The target is ubiquitin-like protein 5.

Target sequence: MIEVVCNDRLGKKVRVKCNTDDTIGDLKKLIAAQTGTRWNKIVLKKWYTIFKDHVSLGDCILFLTFVKGFIYLNEIHDGMNLELYYQ

Starting minibinder sequence: SPARDSRIARDIRALFLKTPAGRRIHARLDRYAHAGDARSMLRALREFQRLVPGSAAVRSVVRAFDRFVN

Co-folded model of the target and the binder:
Amino acid sequence: MIEVVCNDRLGKKVRVKCNTDDTIGDLKKLIAAQTGTRWNKIVLKKWYTIFKDHVSLGDCILFLTFVKGFIYLNEIHDGMNLELYYQ
Amino acid sequence: SPARDSRIARDIRALFLKTPAGRRIHARLDRYAHAGDARSMLRALREFQRLVPGSAAVRSVVRAFDRFVN
């Protein structure tokens, strides 16, 4: 069980608890339920990468942890932080 | 898990530092990461995978990047 914090352009935060085996598509559906939006209108990204629906959250965390070692970006906590966009 | 992911990152860092070829790939990854160029990072990681084909840690990171890029 991990917490994902998704930040929209207005600075609002959406916090979702999920499992590392869940996919980005699963996360979008949880966000949609919480925000009253359509899940397929949600785009999740970090830095320059838009996360595809089939990617597991565990793979996302490994990606971000590895990149952090080079860039000195957001420090690892129990959750992860994504940028939330609506299209 | 966070502990597993930190261990994977640490293990790969140690591998980069063992040889001059590994250190050159590390320097490339540093530049690509700062440029936000995940596709070039994947290419460099695949090069490194060929240098250390038995590393499960490298394989895991290559898989994660492949899923993001492709």
């Amino acid at each position: 069980m991990i917490e994902v914090v998704c930040n929209d352009r207005l600075g609002k935060k959406v916090r979702v608890k999920c499992n590392t085996d869940d996919t980005i598509g699963d996360l979008k559906k949880l966000i949609a339920a919480q925000t009253g939006t359509r899940w397929n209108k949600i785009v999740l990204k970090k830095w320059y990468t838009i996360f595809k629906d089939h990617v597991s959250l565990g793979d996302c965390i490994l990606f971000l942890t590895f990149v952090k070692g080079f860039i000195y970006l957001n420090e690892i906590h129990d959750g992860m932080n994504l940028e939330l966009y609506y299209q | 898990s966070p502990a597993r992911d930190s261990r994977i990152a640490r293990d790969i860092r140690a591998l980069f530092l063992k040889t001059p070829a590994g250190r050159r790939i590390h320097a490339r990854l540093d530049r690509y990461a700062h440029a936000g160029d995940a596709r070039s990072m994947l290419r460099a990681l695949r090069e490194f995978q060929r240098l250390v084909p038995g590393s499960a840690a490298v394989r895991s990171v290559v898989r994660a990047f492949d899923r993001f890029v492709n």

All structures and binding outcomes described here are computed predictions, not experimental measurements.

## Design 1: Position 68

The starting binder serves as the template, and the first replacement is phenylalanine 68 to arginine. Phe68, in helix 4, rests against the target's Thr49, Phe51, Val55, Cys60 and Phe63. The design is predicted to bind worse and is set aside. No reliable bound structure emerges, but a charged group probably suits this largely nonpolar patch poorly.

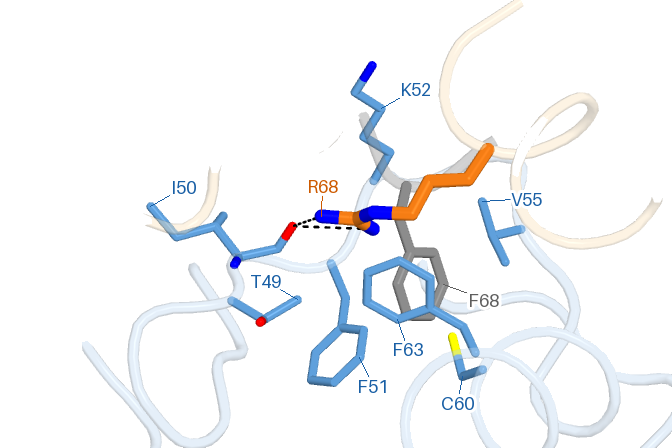
Phenylalanine 68 (gray) to arginine (orange), with target residues in blue, including Phe51, Val55 and Phe63. Here and below, any dashes link polar atoms that lie close in one sampled model; the text counts only contacts that most of the models share.

## Design 2: Position 63

Arginine 63 to lysine alters a helix 4 residue that only grazes the target's Asp59. Predicted binding is about the same, and the template stays. Lysine makes no lasting contact with the target, suggesting that this position contributes little.

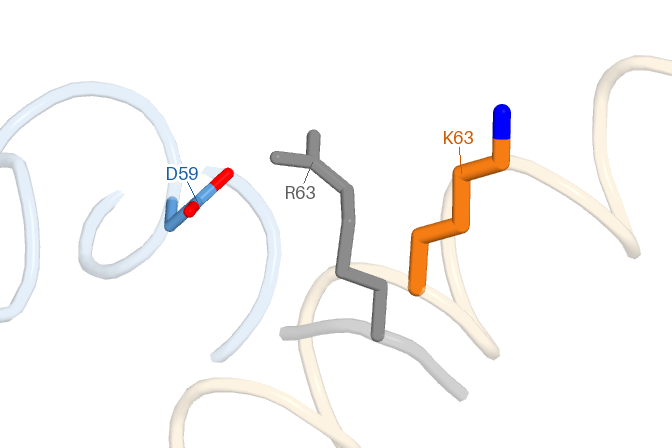
Arginine 63 to lysine, with target Asp59.

## Design 3: Position 35

In helix 2, alanine 35 to valine enlarges a side chain just within reach of the target's Tyr48. The replacement is predicted to be tolerated but is not carried forward. Valine's contact with that tyrosine is equally faint, so its extra carbons probably bury little surface.

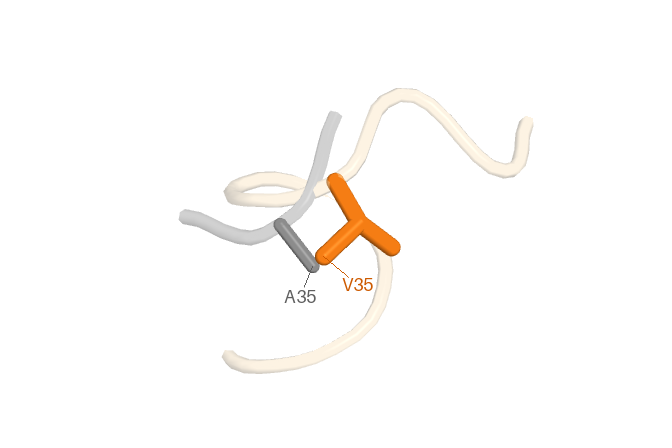
Alanine 35 to valine, with no target residue near enough to show.

## Design 4: Position 69

Valine 69 to alanine trims a helix 4 residue whose backbone hydrogen-bonds to the target's Lys52. The design scores level with the template, which is retained. A backbone bond need not depend on the side chain, but this complex is modelled too uncertainly to tell whether the bond survives.

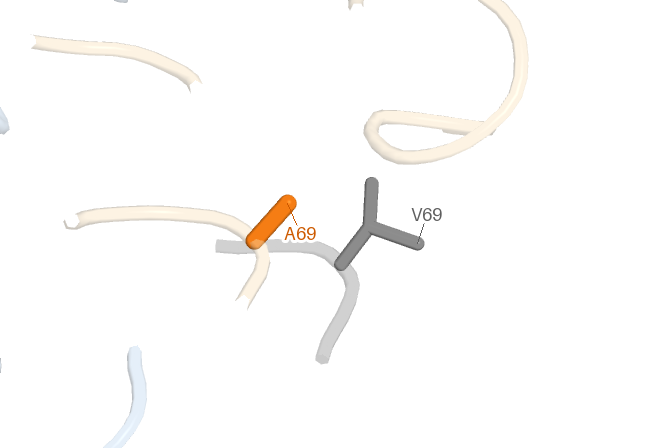
Valine 69 to alanine, with no target residue in drawing range.

## Design 5: Position 12

Isoleucine 12 to valine removes one carbon from a helix 1 side chain lying against the target's Phe66. This design is predicted to bind far better and becomes the template.

Val12 still meets that ring. Elsewhere, binder Asp30 now touches target Phe70, and binder Ala38 and Met41 reach target Trp47, although binder Val69 loses its bond to target Lys52. The smaller side chain may let the helices settle more fully against the aromatic surface.

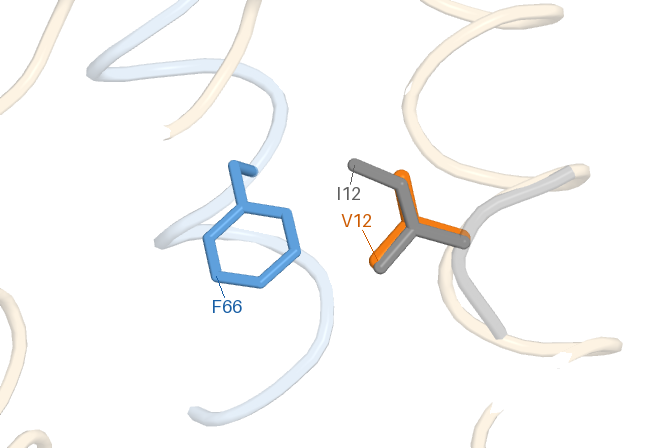
Isoleucine 12 to valine, beside target Phe66.

## Design 6: Position 6

Serine 6 to arginine lengthens a helix 1 residue that brushes the target's Thr65. The design scores below the template, so serine stays. Arg6 forms a salt bridge with target Asp78, which does not explain the decline. An exposed ion pair may fail to repay the cost of shedding water and ordering a flexible side chain.

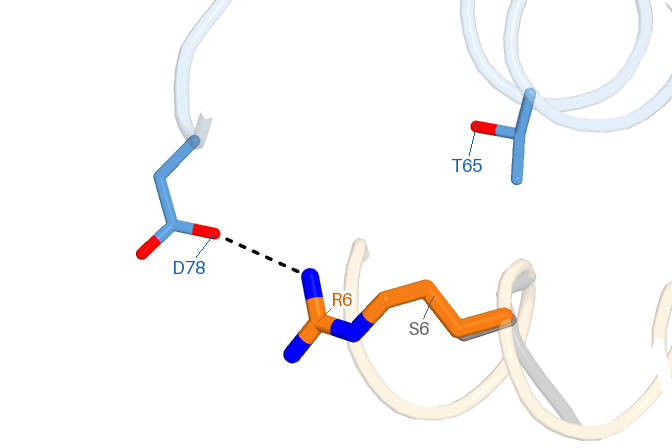
Serine 6 to arginine, with target Thr65 and Asp78.

## Design 7: Position 68

Phenylalanine 68 to valine removes the helix 4 ring, which in this template contacts the target's Thr49, Phe51, Val55, Asp59, Cys60 and Phe63. The replacement is predicted to be highly advantageous and joins Val12 in the template.

Val68 touches only target Phe51 and Phe63, but binder Leu29 and Met41 gain contact with target Phe66, and binder Ala38 with target Phe63. Taken with the arginine result, this suggests that a compact nonpolar residue serves the patch while letting other helices fit better.

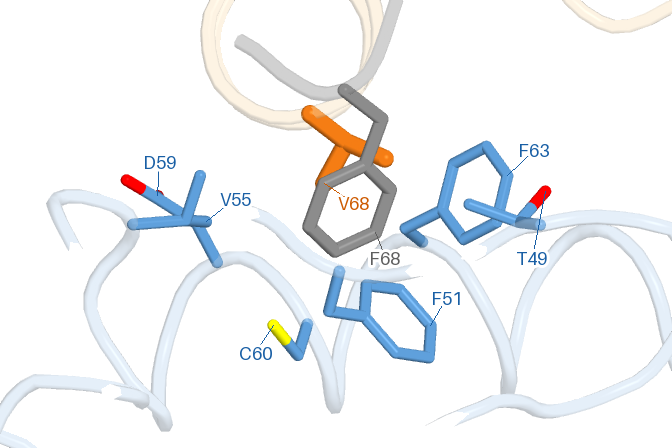
Phenylalanine 68 to valine, among target residues including Phe51, Val55 and Phe63.

## Design 8: Position 13

The next replacement is arginine 13 to tryptophan, in helix 1, where arginine hydrogen-bonds to the backbone of target Gly69. The design is predicted to bind far worse and is dropped.

Trp13 lies against target Phe70, and the binder shifts. Its Pro2 meets target Gly58, Ile61 and Leu62, while its Asp5 and Ile8 leave target Leu62 and its Ala9 leaves target Phe66. Accommodating the bulky ring appears to unseat helix 1.

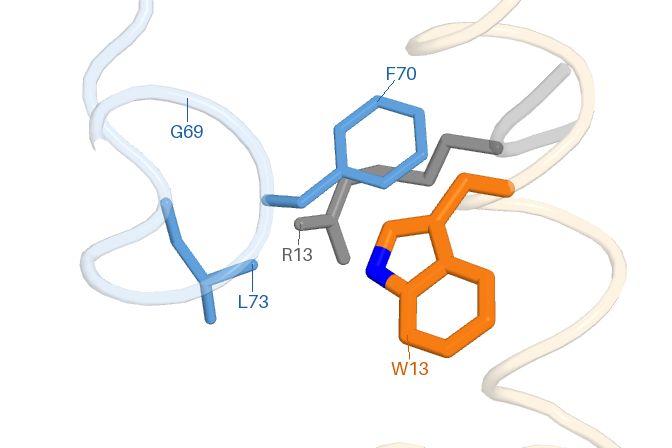
Arginine 13 to tryptophan, with target Gly69, Phe70 and Leu73.

## Design 9: Position 9

Alanine 9 to serine adds a hydroxyl where helix 1 meets the target's Phe66. Predicted binding hardly changes, and the template keeps alanine. Serine, probably small enough for the same space, preserves the contact. Binder Arg13 loses its bond to target Gly69, suggesting that this bond is dispensable.

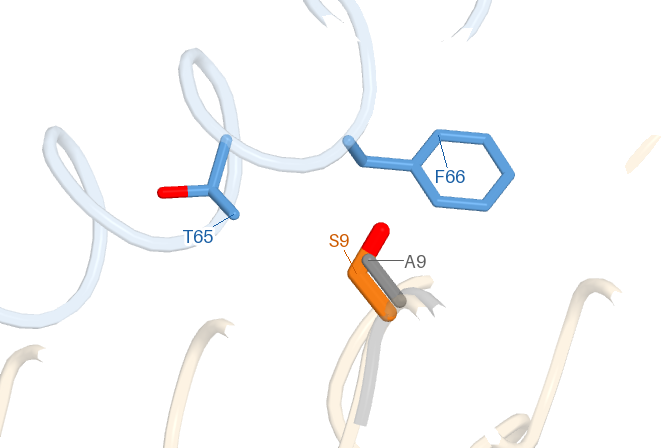
Alanine 9 to serine, beside target Thr65 and Phe66.

## Design 10: Position 37

Aspartate 37 to glycine removes a loop side chain that skims the target's Trp47. The replacement is predicted to be damaging and is not kept. Gly37 has no stable target contact. Binder Ala33 and Ala38 disengage from target Trp47, and binder His34 from target Ile71, although binder Phe65 reaches target Val67. Glycine's flexibility may loosen a loop that positions its neighbors.

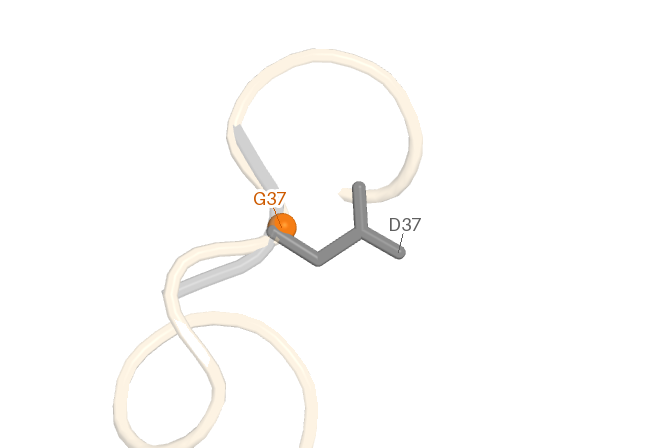
Aspartate 37 to glycine, with no target residue close enough to appear.

## Design 11: Position 34

Histidine 34 to asparagine changes a helix 2 residue resting on the target's Ile71. The design scores about even with the template, which stands. Asn34 only grazes target Phe70 and Ile71. Binder Leu29 leaves target Phe66, and binder Ala33 loses its backbone hydrogen bond to target Trp47, so these interactions seem not to be essential.

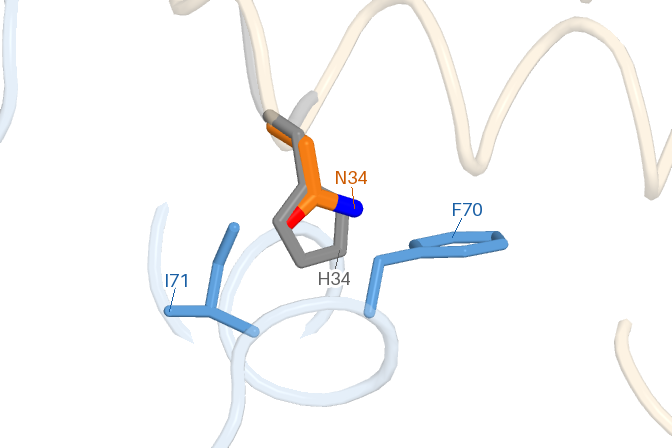
Histidine 34 to asparagine, with target Phe70 and Ile71.

## Design 12: Position 64

Alanine 64 to lysine puts a long, charged side chain where helix 4 lies against the target's Asp59 and Leu62. The design scores far below the template and is discarded.

Lys64 keeps these contacts and forms a salt bridge with target Asp59, which binder Val68 also touches now. However, the binder's Arg13, Leu29 and Asp30 lose the target's Gly69, Phe66 and Phe70, respectively. Bulk here probably disturbs the wider fit more than the ion pair can offset.

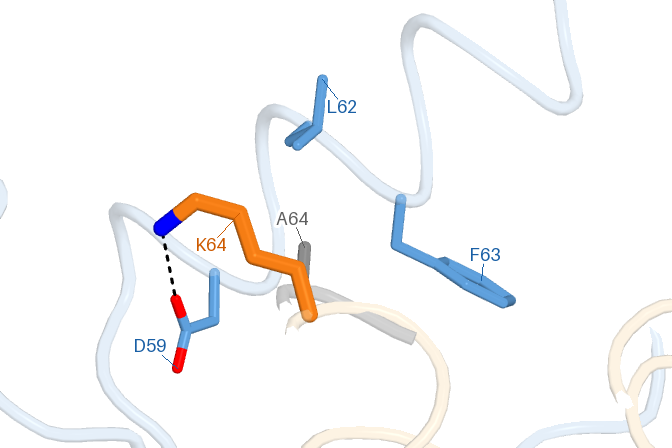
Alanine 64 to lysine, with target Asp59, Leu62 and Phe63.

## Design 13: Position 61

Valine 61 to isoleucine adds a carbon to a helix 4 side chain touching the target's Phe66. The replacement is predicted to be tolerated, leaving the template unchanged. Ile61 reaches target Leu62 as well as Phe66. There seems to be room for it, but little to gain.

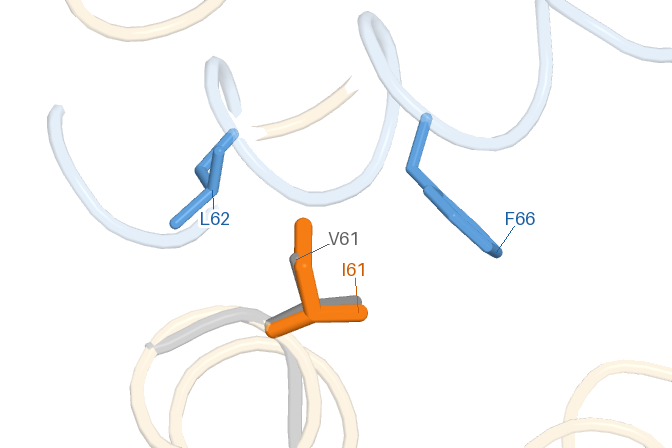
Valine 61 to isoleucine, beside target Leu62 and Phe66.

## Design 14: Position 69

Valine 69 to leucine revisits the end of helix 4, where the current template's backbone bonds to the target's Lys52. Predicted binding is similar, and valine stays. Leu69 keeps the bond, as expected of a backbone interaction. Gains elsewhere, including a salt bridge from binder Arg67 to target Asp59, may balance the hydrogen bonds lost by binder Arg13 and Asn70.

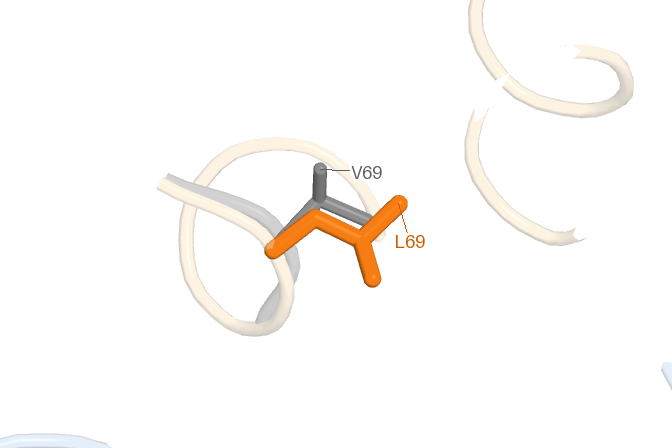
Valine 69 to leucine, with no target residue near enough to draw.

## Design 15: Position 61

Valine 61 to proline places a cyclic residue at this helix 4 contact with the target's Phe66. The design is predicted to bind worse and is not adopted. Pro61 still touches the ring, and binder Phe65 and Arg67 gain interactions, but binder Leu29 and Asp30 lose target Phe66 and Phe70, respectively. Unlike valine or isoleucine, proline cannot donate a helical hydrogen bond, so it may distort the fold.

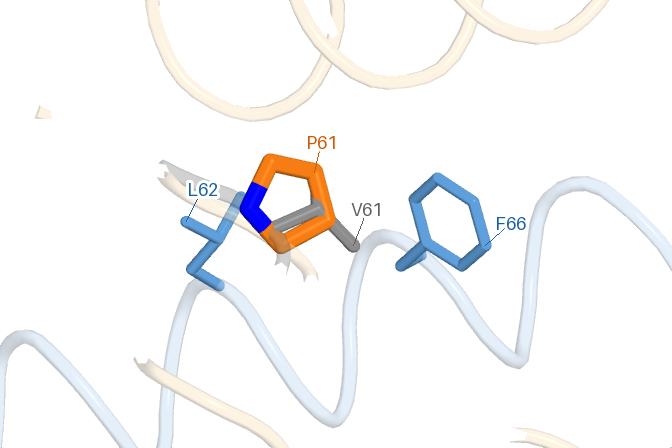
Valine 61 to proline, with target Leu62 and Phe66.

## Design 16: Position 38

In helix 3, alanine 38 to phenylalanine enlarges a residue nestled against the target's Trp47 and Phe63. This replacement is predicted to be severely damaging, and alanine stays. Phe38 keeps those partners and adds target Val67. Despite further gains elsewhere, the binder's Arg13, Ala33 and His34 lose their interactions with the target's Gly69, Trp47 and Ile71, respectively. The ring probably acts as a wedge.

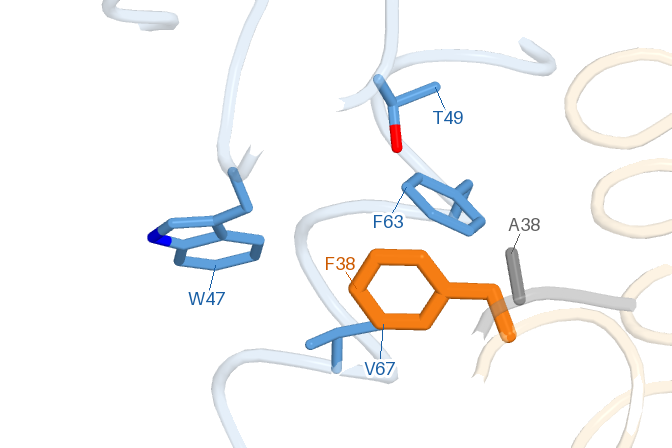
Alanine 38 to phenylalanine, with target Trp47, Thr49, Phe63 and Val67.

## Design 17: Position 29

Leucine 29 to tyrosine alters a helix 2 residue spanning the target's Phe66 and Phe70. The design scores below the template and is set aside. Tyr29 touches target Phe66 and hydrogen-bonds to its backbone, but both it and binder Asp30 lose target Phe70, which binder Arg13 now meets. Binder Arg13 and Ala33 also lose their hydrogen bonds to the target. Leucine's shape probably fits these rings better.

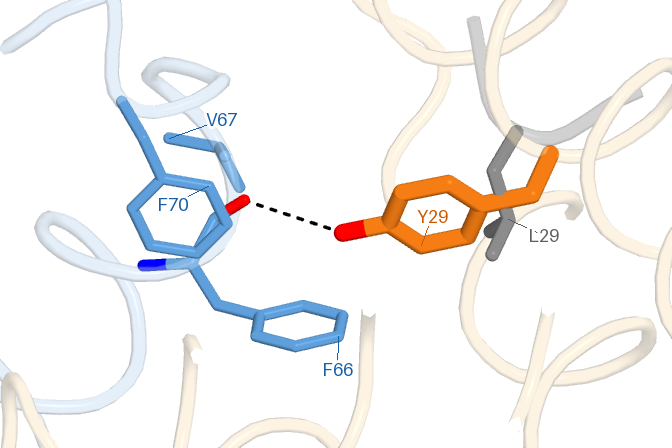
Leucine 29 to tyrosine, with target Phe66, Val67 and Phe70.

## What the predictions favor

The best overall is design 7, which combines isoleucine 12 to valine with phenylalanine 68 to valine and is predicted to bind far better than the start.

Final sequence: SPARDSRIARDVRALFLKTPAGRRIHARLDRYAHAGDARSMLRALREFQRLVPGSAAVRSVVRAFDRVVN

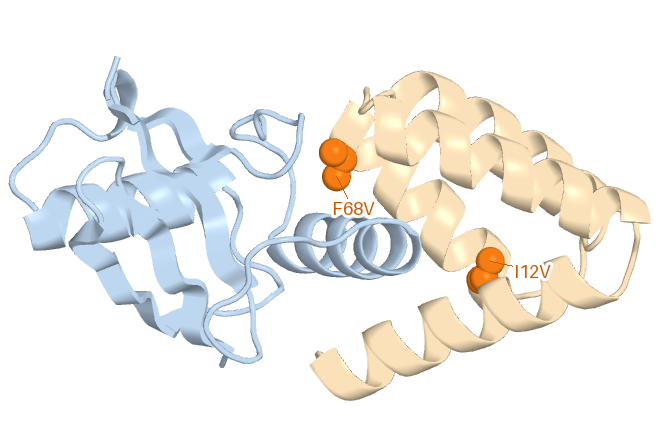
The final complex, with the target pale blue, the binder pale orange and the changed side chains, Val12 and Val68, as orange spheres.

The predictions favor a close nonpolar fit around the target's aromatic residues. Binder Ala9, Val12, Phe16, Leu29, Met41, Leu45, Val61 and Phe65 surround target Phe66, while helix 2 covers target Phe70. Binder Ala38 meets target Trp47 and Phe63, and binder Val68 meets target Phe51 and Phe63.

Modest side chains are preferred at the sensitive binder positions: valine at 12 and 68, alanine at 38 and 64, and leucine at 29. Positions 9, 34, 35, 61, 63 and 69 accept mild replacements. The predictions argue against large rings at 13, 29 and 38, long positive side chains at 6, 64 and 68, glycine at 37 and proline at 61. A new salt bridge or hydrogen bond appears to be a poor trade when it disturbs the surrounding packing.